# Antibody Fv variants against a Fructobacillus acetyltransferase

Target, an acetyltransferase from Fructobacillus: MTITAKPGFFYYEQDGEKMGEVSYLTEDHGQVFTLYHTYVDPSLRGQNIAKNLVDAVVEKARNENKKVRPACRYAAVLFRRFPDDYADVALPAAEGHNKDSSAT

Starting Fv (heavy chain H: and light chain L:, each numbered sequentially): VH: EVQLLESGGGLVQPGGSLRLSCAASGFTFRKYTMSWVRQAPGKGLEWVSSIFAYTDFTYYADSVKGRFTISRDNSKNTLYLQMNSLRAEDTAVYYCARAADLSFSIHNAFGVWGQGTTVTVSS VL: QAVLTQPASLSASPGASASLTCTLRSGIRVGFRYIYWYQQKPGSPPQYLLRYYDDSYKQQGSGVPSRFSGSKDASANAGILLISGLQSEDEADYYCMIARVDSAVFGGGTKLTVL

Structure prediction before any mutation:
């Protein structure tokens, strides 16, 4: 599986078609990634693609010594379900910013 | 050729309702995030609402939350804006806009614009 | 404080260059945002010009001449639209835009006059 990075998002393509994407904003003077949107094509359900996309943001945050604020439903649920896996980066969900995708 | 054609504007009293439509052609409609952007007479641009590709997930400007509803019908290549409880400050030209490229978020350029449809809210 | 601040007007001569600024409020750092630019001529809808994050991540709008370019001034916390070789048809309103978590925000616009 190949995940491509650009400033503000990571995405997955299959056969030249964008099939999944995670989006974030860098906030708090560069210290926080606010992860506000996650989408995965329904045909890829059960392939762990959404988790892999969120984990790409988390790994970027770890490498840059930053935190992640889960501002979409999928990421908020993921961080709540596996708190030990994300404890080093997780911030509380942002109020008023939580516009979730249907990727969950 | 990519085209966006807005309709449904008109004169309405405060508290009234209107539904705007945007007919899209020349591209695969379901793949693009679509948006409404408005411009009051003599004023600048204001983003109103967006609806993501592939989902019904939506965002709204604070000024219209609870009053406006964005929707799309992918089988008809049409974007809608249902406007309820209209106020004088909603008077504007309303533009339909398509994202510049394939992205699932509103953090994309408004790459293609329609001609706009005028909404006037006046007693 | 406005999220994006643009000067209300700017004048420049044909053949010269114009530098239009879009200043972000102090809580938002220009280095971490795509800055989007739009042109609007009287009686017409806006037109997408370009977006700029840095030299590796930028995009020109379809059919937009290369004399339009984007940059940033980090010390001023501003995005910049440069229009070189000004032509009379460049007389228009210019808007900058950034994305926020759940919204898009426009600047107030700059009216460019080509004299």

Every structure and effect on binding described here was computed by structure prediction, not measured.

## L:Arg100 to Lys

Changing L:Arg100 to Lys left the score about level with the starting design, which remained the reference. Both side chains only grazed target Leu25 from CDR-L3. The mutation kept a long, positively charged residue at a position with little contact to lose.

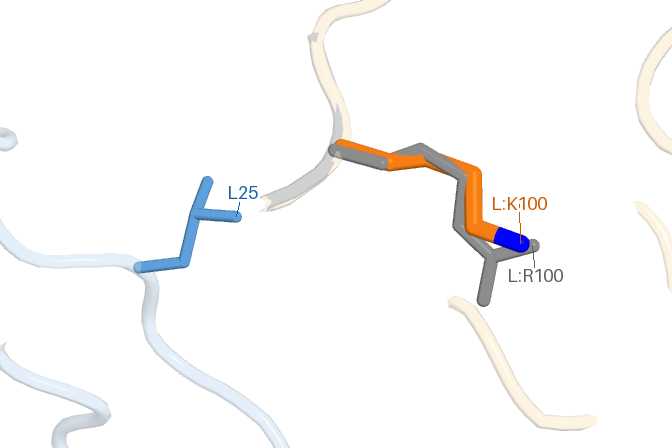
L:Arg100 to Lys beside target Leu25, with the old side chain gray, the new one orange and the target blue. Only one of the repeated predictions is pictured each time, with dashes for its possible hydrogen bonds; the text counts only contacts that most of the models share.

## H:Phe104 to Trp

The calculation disfavored H:Phe104 to Trp, and Phe was kept. In CDR-H3, Phe lay against target Lys18, Gly20, Glu21 and Tyr39, while its backbone hydrogen-bonded to Glu21 and His37. Trp kept that packing and also reached Met19, but lost the bond to His37. The larger ring may have fitted these strands only by displacing the loop's backbone.

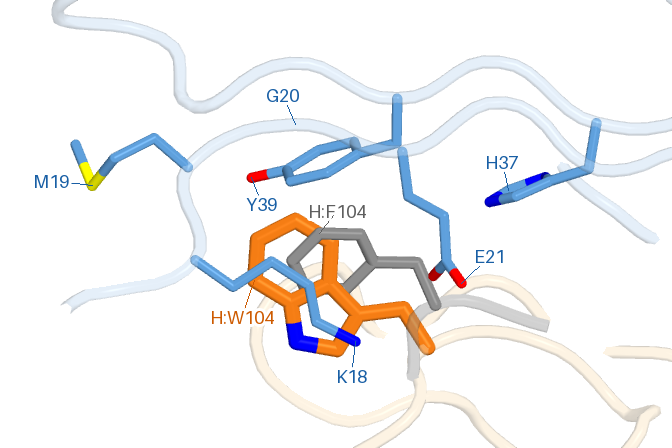
H:Phe104 to Trp among target Lys18, Met19, Gly20, Glu21, His37 and Tyr39.

## L:Phe32 to Met and L:Arg33 to Lys

The variant combining L:Phe32 to Met with L:Arg33 to Lys scored far below the reference and was dropped. In CDR-L1, Phe had rested on target Thr26 and Gly30, while Arg had packed against Leu25 and hydrogen-bonded to the Thr26 backbone. The variant could not be placed reliably on the target, so its contacts were unknown, and neither mutation could be blamed alone.

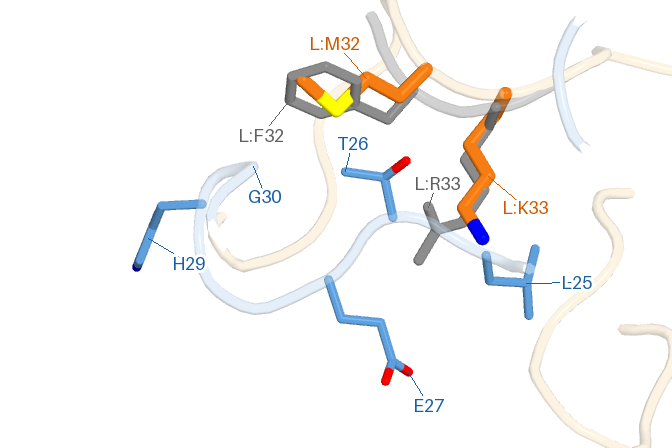
L:Phe32 to Met and L:Arg33 to Lys near target Leu25, Thr26 and Gly30.

## H:Thr58 to Pro and L:Tyr57 to Phe

Together, H:Thr58 to Pro and L:Tyr57 to Phe were neutral by the score, and neither was retained. Neither Thr nor Pro made a lasting target contact from CDR-H2. In CDR-L2, Phe covered target Lys6 and Pro7 as Tyr had, suggesting that the ring mattered more than its hydroxyl.

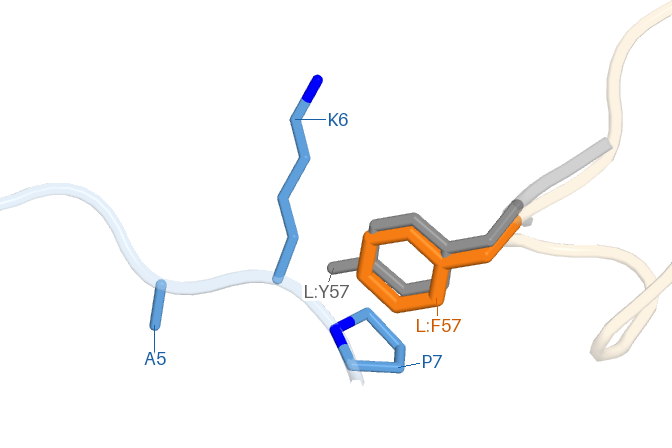
L:Tyr57 to Phe beside target Ala5, Lys6 and Pro7.

## H:Tyr59 to Pro

H:Tyr59 to Pro gave a comparable predicted binder, so the reference stood. This CDR-H2 position gave up its packing against target Lys99, and L:Val101 lost contact with His97. Meanwhile, H:His107 gained a hydrogen bond to the backbone of target Tyr24, which may have offset those losses.

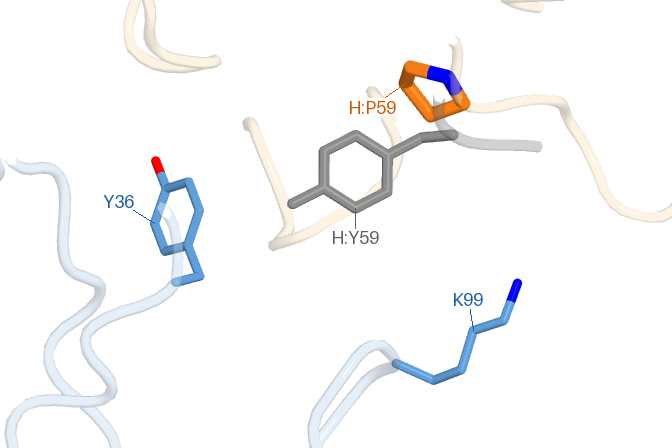
H:Tyr59 to Pro with target Tyr36 and Lys99.

## H:Tyr54 to Asn and H:Phe57 to Arg

Pairing H:Tyr54 to Asn with H:Phe57 to Arg produced a far poorer predicted binder, which was set aside. In the reference, Tyr met target Tyr39, and Phe lay against Lys99 and Asp100. No dependable pose emerged for the variant. Removing both aromatic rings from CDR-H2 may have cost too much packing, but their effects were not separated here.

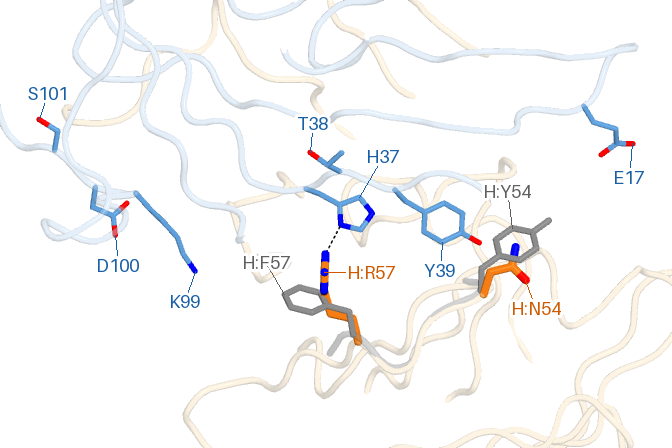
H:Tyr54 to Asn and H:Phe57 to Arg near target His37, Tyr39, Lys99 and Asp100.

## L:Tyr34 to Trp

L:Tyr34 to Trp was favored by the calculation, and this variant became the reference. Tyr had packed against Pro7 in a target loop. Trp preserved that CDR-L1 contact and added a hydrogen bond to the Pro7 backbone. The indole probably suited the site because it offers both a broad face for the proline ring and an NH for its carbonyl.

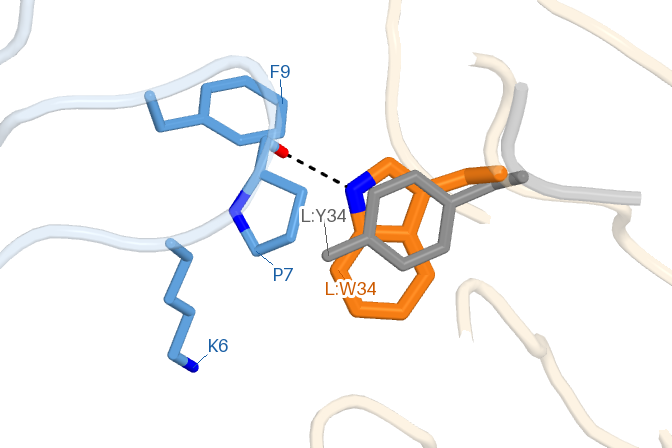
L:Tyr34 to Trp beside target Lys6, Pro7 and Phe9.

## H:Phe104 to Tyr

With H:Phe104 changed to Tyr, the design scored below the new reference, and Phe stayed. Tyr retained the backbone bond to target Glu21 and packing with Glu21 and Tyr39, but lost the Lys18 and Gly20 contacts and the His37 bond. As with Trp, the site appeared to accommodate a side chain larger than Phe poorly.

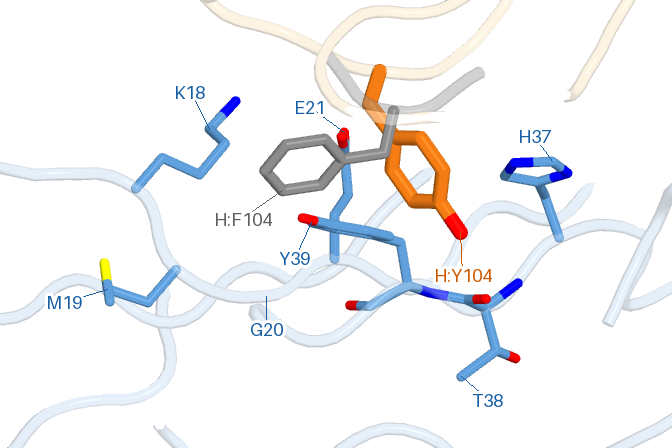
H:Phe104 to Tyr among target Lys18, Gly20, Glu21, His37 and Tyr39.

## H:Tyr54 to Asn

On its own, H:Tyr54 to Asn scored on a par with the reference and was not adopted. Asn still touched target Tyr39, so that contact did not require a ring. The earlier double mutant's decline therefore probably came from H:Phe57 to Arg or from the combination, although the background now included L:Trp34.

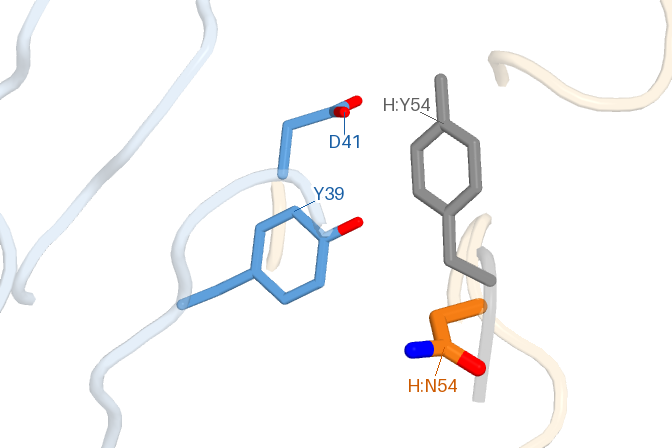
H:Tyr54 to Asn with target Tyr39 and Asp41.

## L:Phe32 to Gln

By the score, L:Phe32 to Gln was inferior, and the reference was unchanged. Phe had spanned target Thr26 and Gly30, whereas the flexible, polar Gln reached only Thr26. Losing the Gly30 contact with no new interaction in return may have accounted for the decline.

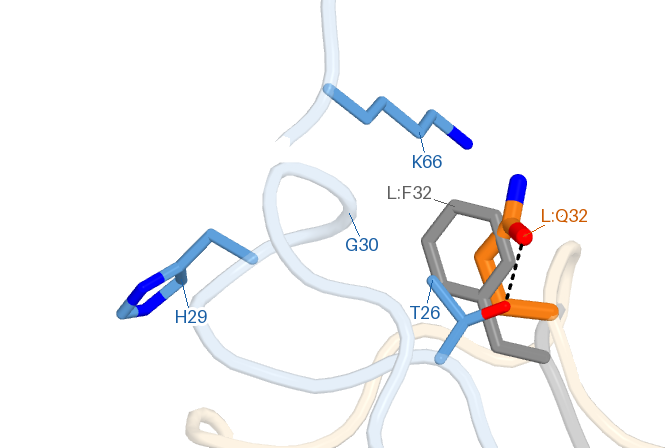
L:Phe32 to Gln near target Thr26, His29 and Gly30.

## L:Phe32 to Asp

Mutating L:Phe32 to Asp yielded a better predicted binder, which took over as the reference with L:Trp34 retained. Like Gln, Asp contacted only target Thr26. Here, however, the pose shifted, and L:Arg29 gained a hydrogen bond to the backbone of target His29. H:Phe104 lost its bond to His37, and H:His107 lost its packing against Leu25. The benefit may have come from the repositioning, though the contacts did not show why the gain outweighed the losses.

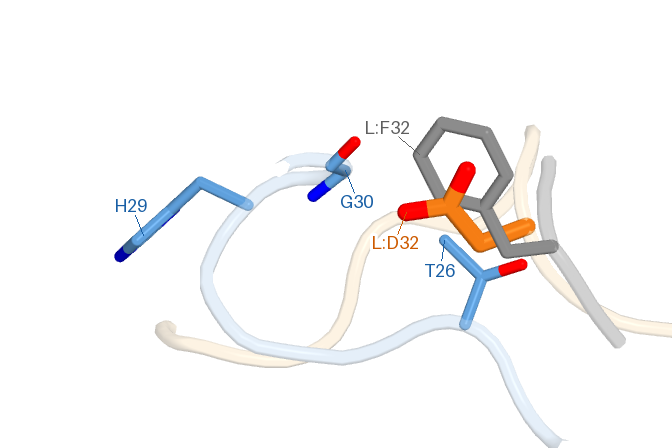
L:Phe32 to Asp near target Thr26, His29 and Gly30.

## H:Phe52 to Leu and L:Asp102 to Tyr

The combination of H:Phe52 to Leu and L:Asp102 to Tyr scored above the reference, and both were carried forward. In CDR-H2, Leu only brushed target His37, where Phe had packed. In CDR-L3, Asp's hydrogen bond to the backbone of target Asn98 gave way to Tyr lying against His97. H:Phe104 also recovered its backbone bond to His37. The new aromatic contact or the extra room around His37 could have helped, but neither mutation was tested alone.

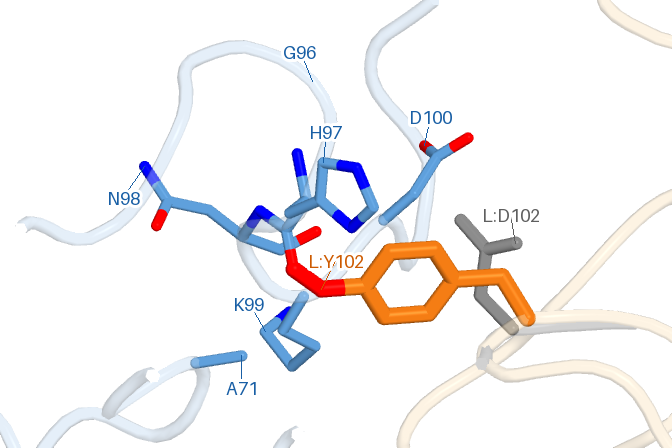
L:Asp102 to Tyr beside target His97, Asn98 and Lys99.

## H:Ile106 to Val

H:Ile106 to Val was disfavored by the calculation and discarded. Ile had made only glancing contact with target Tyr36, while the shorter Val packed against it and formed a backbone hydrogen bond. H:His107 gained contacts with target Gly8 and Tyr24, and L:Tyr102 bonded to the Tyr36 backbone. However, H:Phe57 left His37, H:Leu102 lost its backbone bond to Lys18, and L:Tyr102 left His97. Closer contact around Tyr36 seemed to come at the expense of more useful interactions elsewhere.

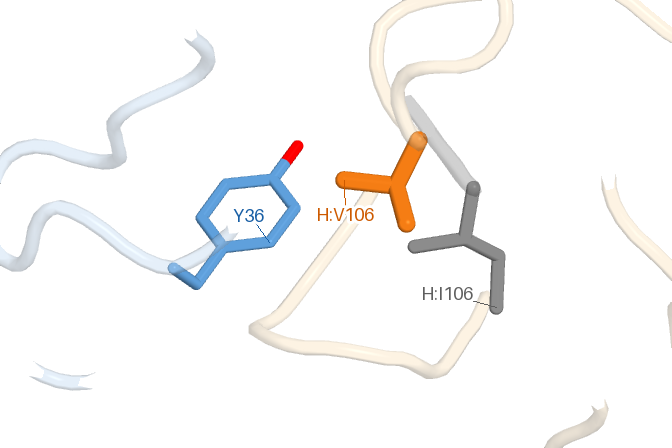
H:Ile106 to Val beside target Tyr36.

## L:Arg29 to Ile

The calculation hardly distinguished L:Arg29 to Ile from the reference, and Arg was kept. Ile still lay against target His29 but lost the Gly30 contact and the hydrogen bond to the His29 backbone. That bond alone was therefore unlikely to explain the advantage of L:Asp32.

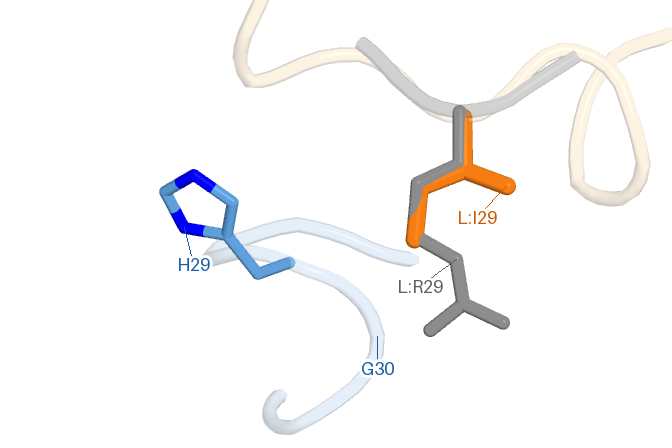
L:Arg29 to Ile with target His29 and Gly30.

## The resulting design

The best design carried H:Leu52, L:Asp32, L:Trp34 and L:Tyr102. It scored far above the start, and its interface was predicted with confidence.

Final sequence: VH: EVQLLESGGGLVQPGGSLRLSCAASGFTFRKYTMSWVRQAPGKGLEWVSSILAYTDFTYYADSVKGRFTISRDNSKNTLYLQMNSLRAEDTAVYYCARAADLSFSIHNAFGVWGQGTTVTVSS VL: QAVLTQPASLSASPGASASLTCTLRSGIRVGDRWIYWYQQKPGSPPQYLLRYYDDSYKQQGSGVPSRFSGSKDASANAGILLISGLQSEDEADYYCMIARVYSAVFGGGTKLTVL

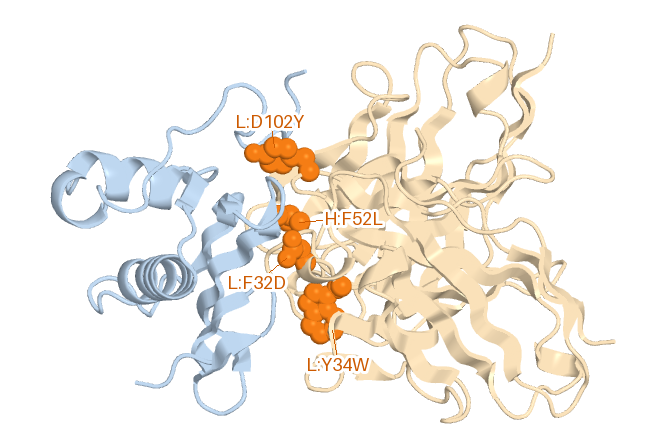
The whole final complex, with the target pale blue, the binder pale orange and side chains that differ from the start as orange spheres.

## What the predictions favored

In the modelled interface, CDR-H3 engaged the target's strands. H:Leu102 and H:Ser103 hydrogen-bonded to Lys18 and Glu21, H:His107 met Leu25 and Tyr36, and H:Phe104 combined packing with backbone bonds. CDR-H2 covered target His37 and Tyr39, while H:Lys31 and H:Lys65 formed salt bridges with Glu17 and Asp100.

On the light chain, the predictions favored a ring able to donate a hydrogen bond to target Pro7, as L:Trp34 did, and the short, acidic L:Asp32 over Phe or Gln beside Thr26. The aromatic L:Tyr102 and smaller H:Leu52 were favored as a pair. H:Tyr54, H:Thr58, H:Tyr59, L:Arg29, L:Tyr57 and L:Arg100 tolerated the replacements tried.

The predictions argued against enlarging H:Phe104 or shortening H:Ile106, even where doing so added contacts. They also suggested keeping the ring of H:Phe57 and the backbone-binding side chain of L:Arg33, although that evidence came only from double mutations.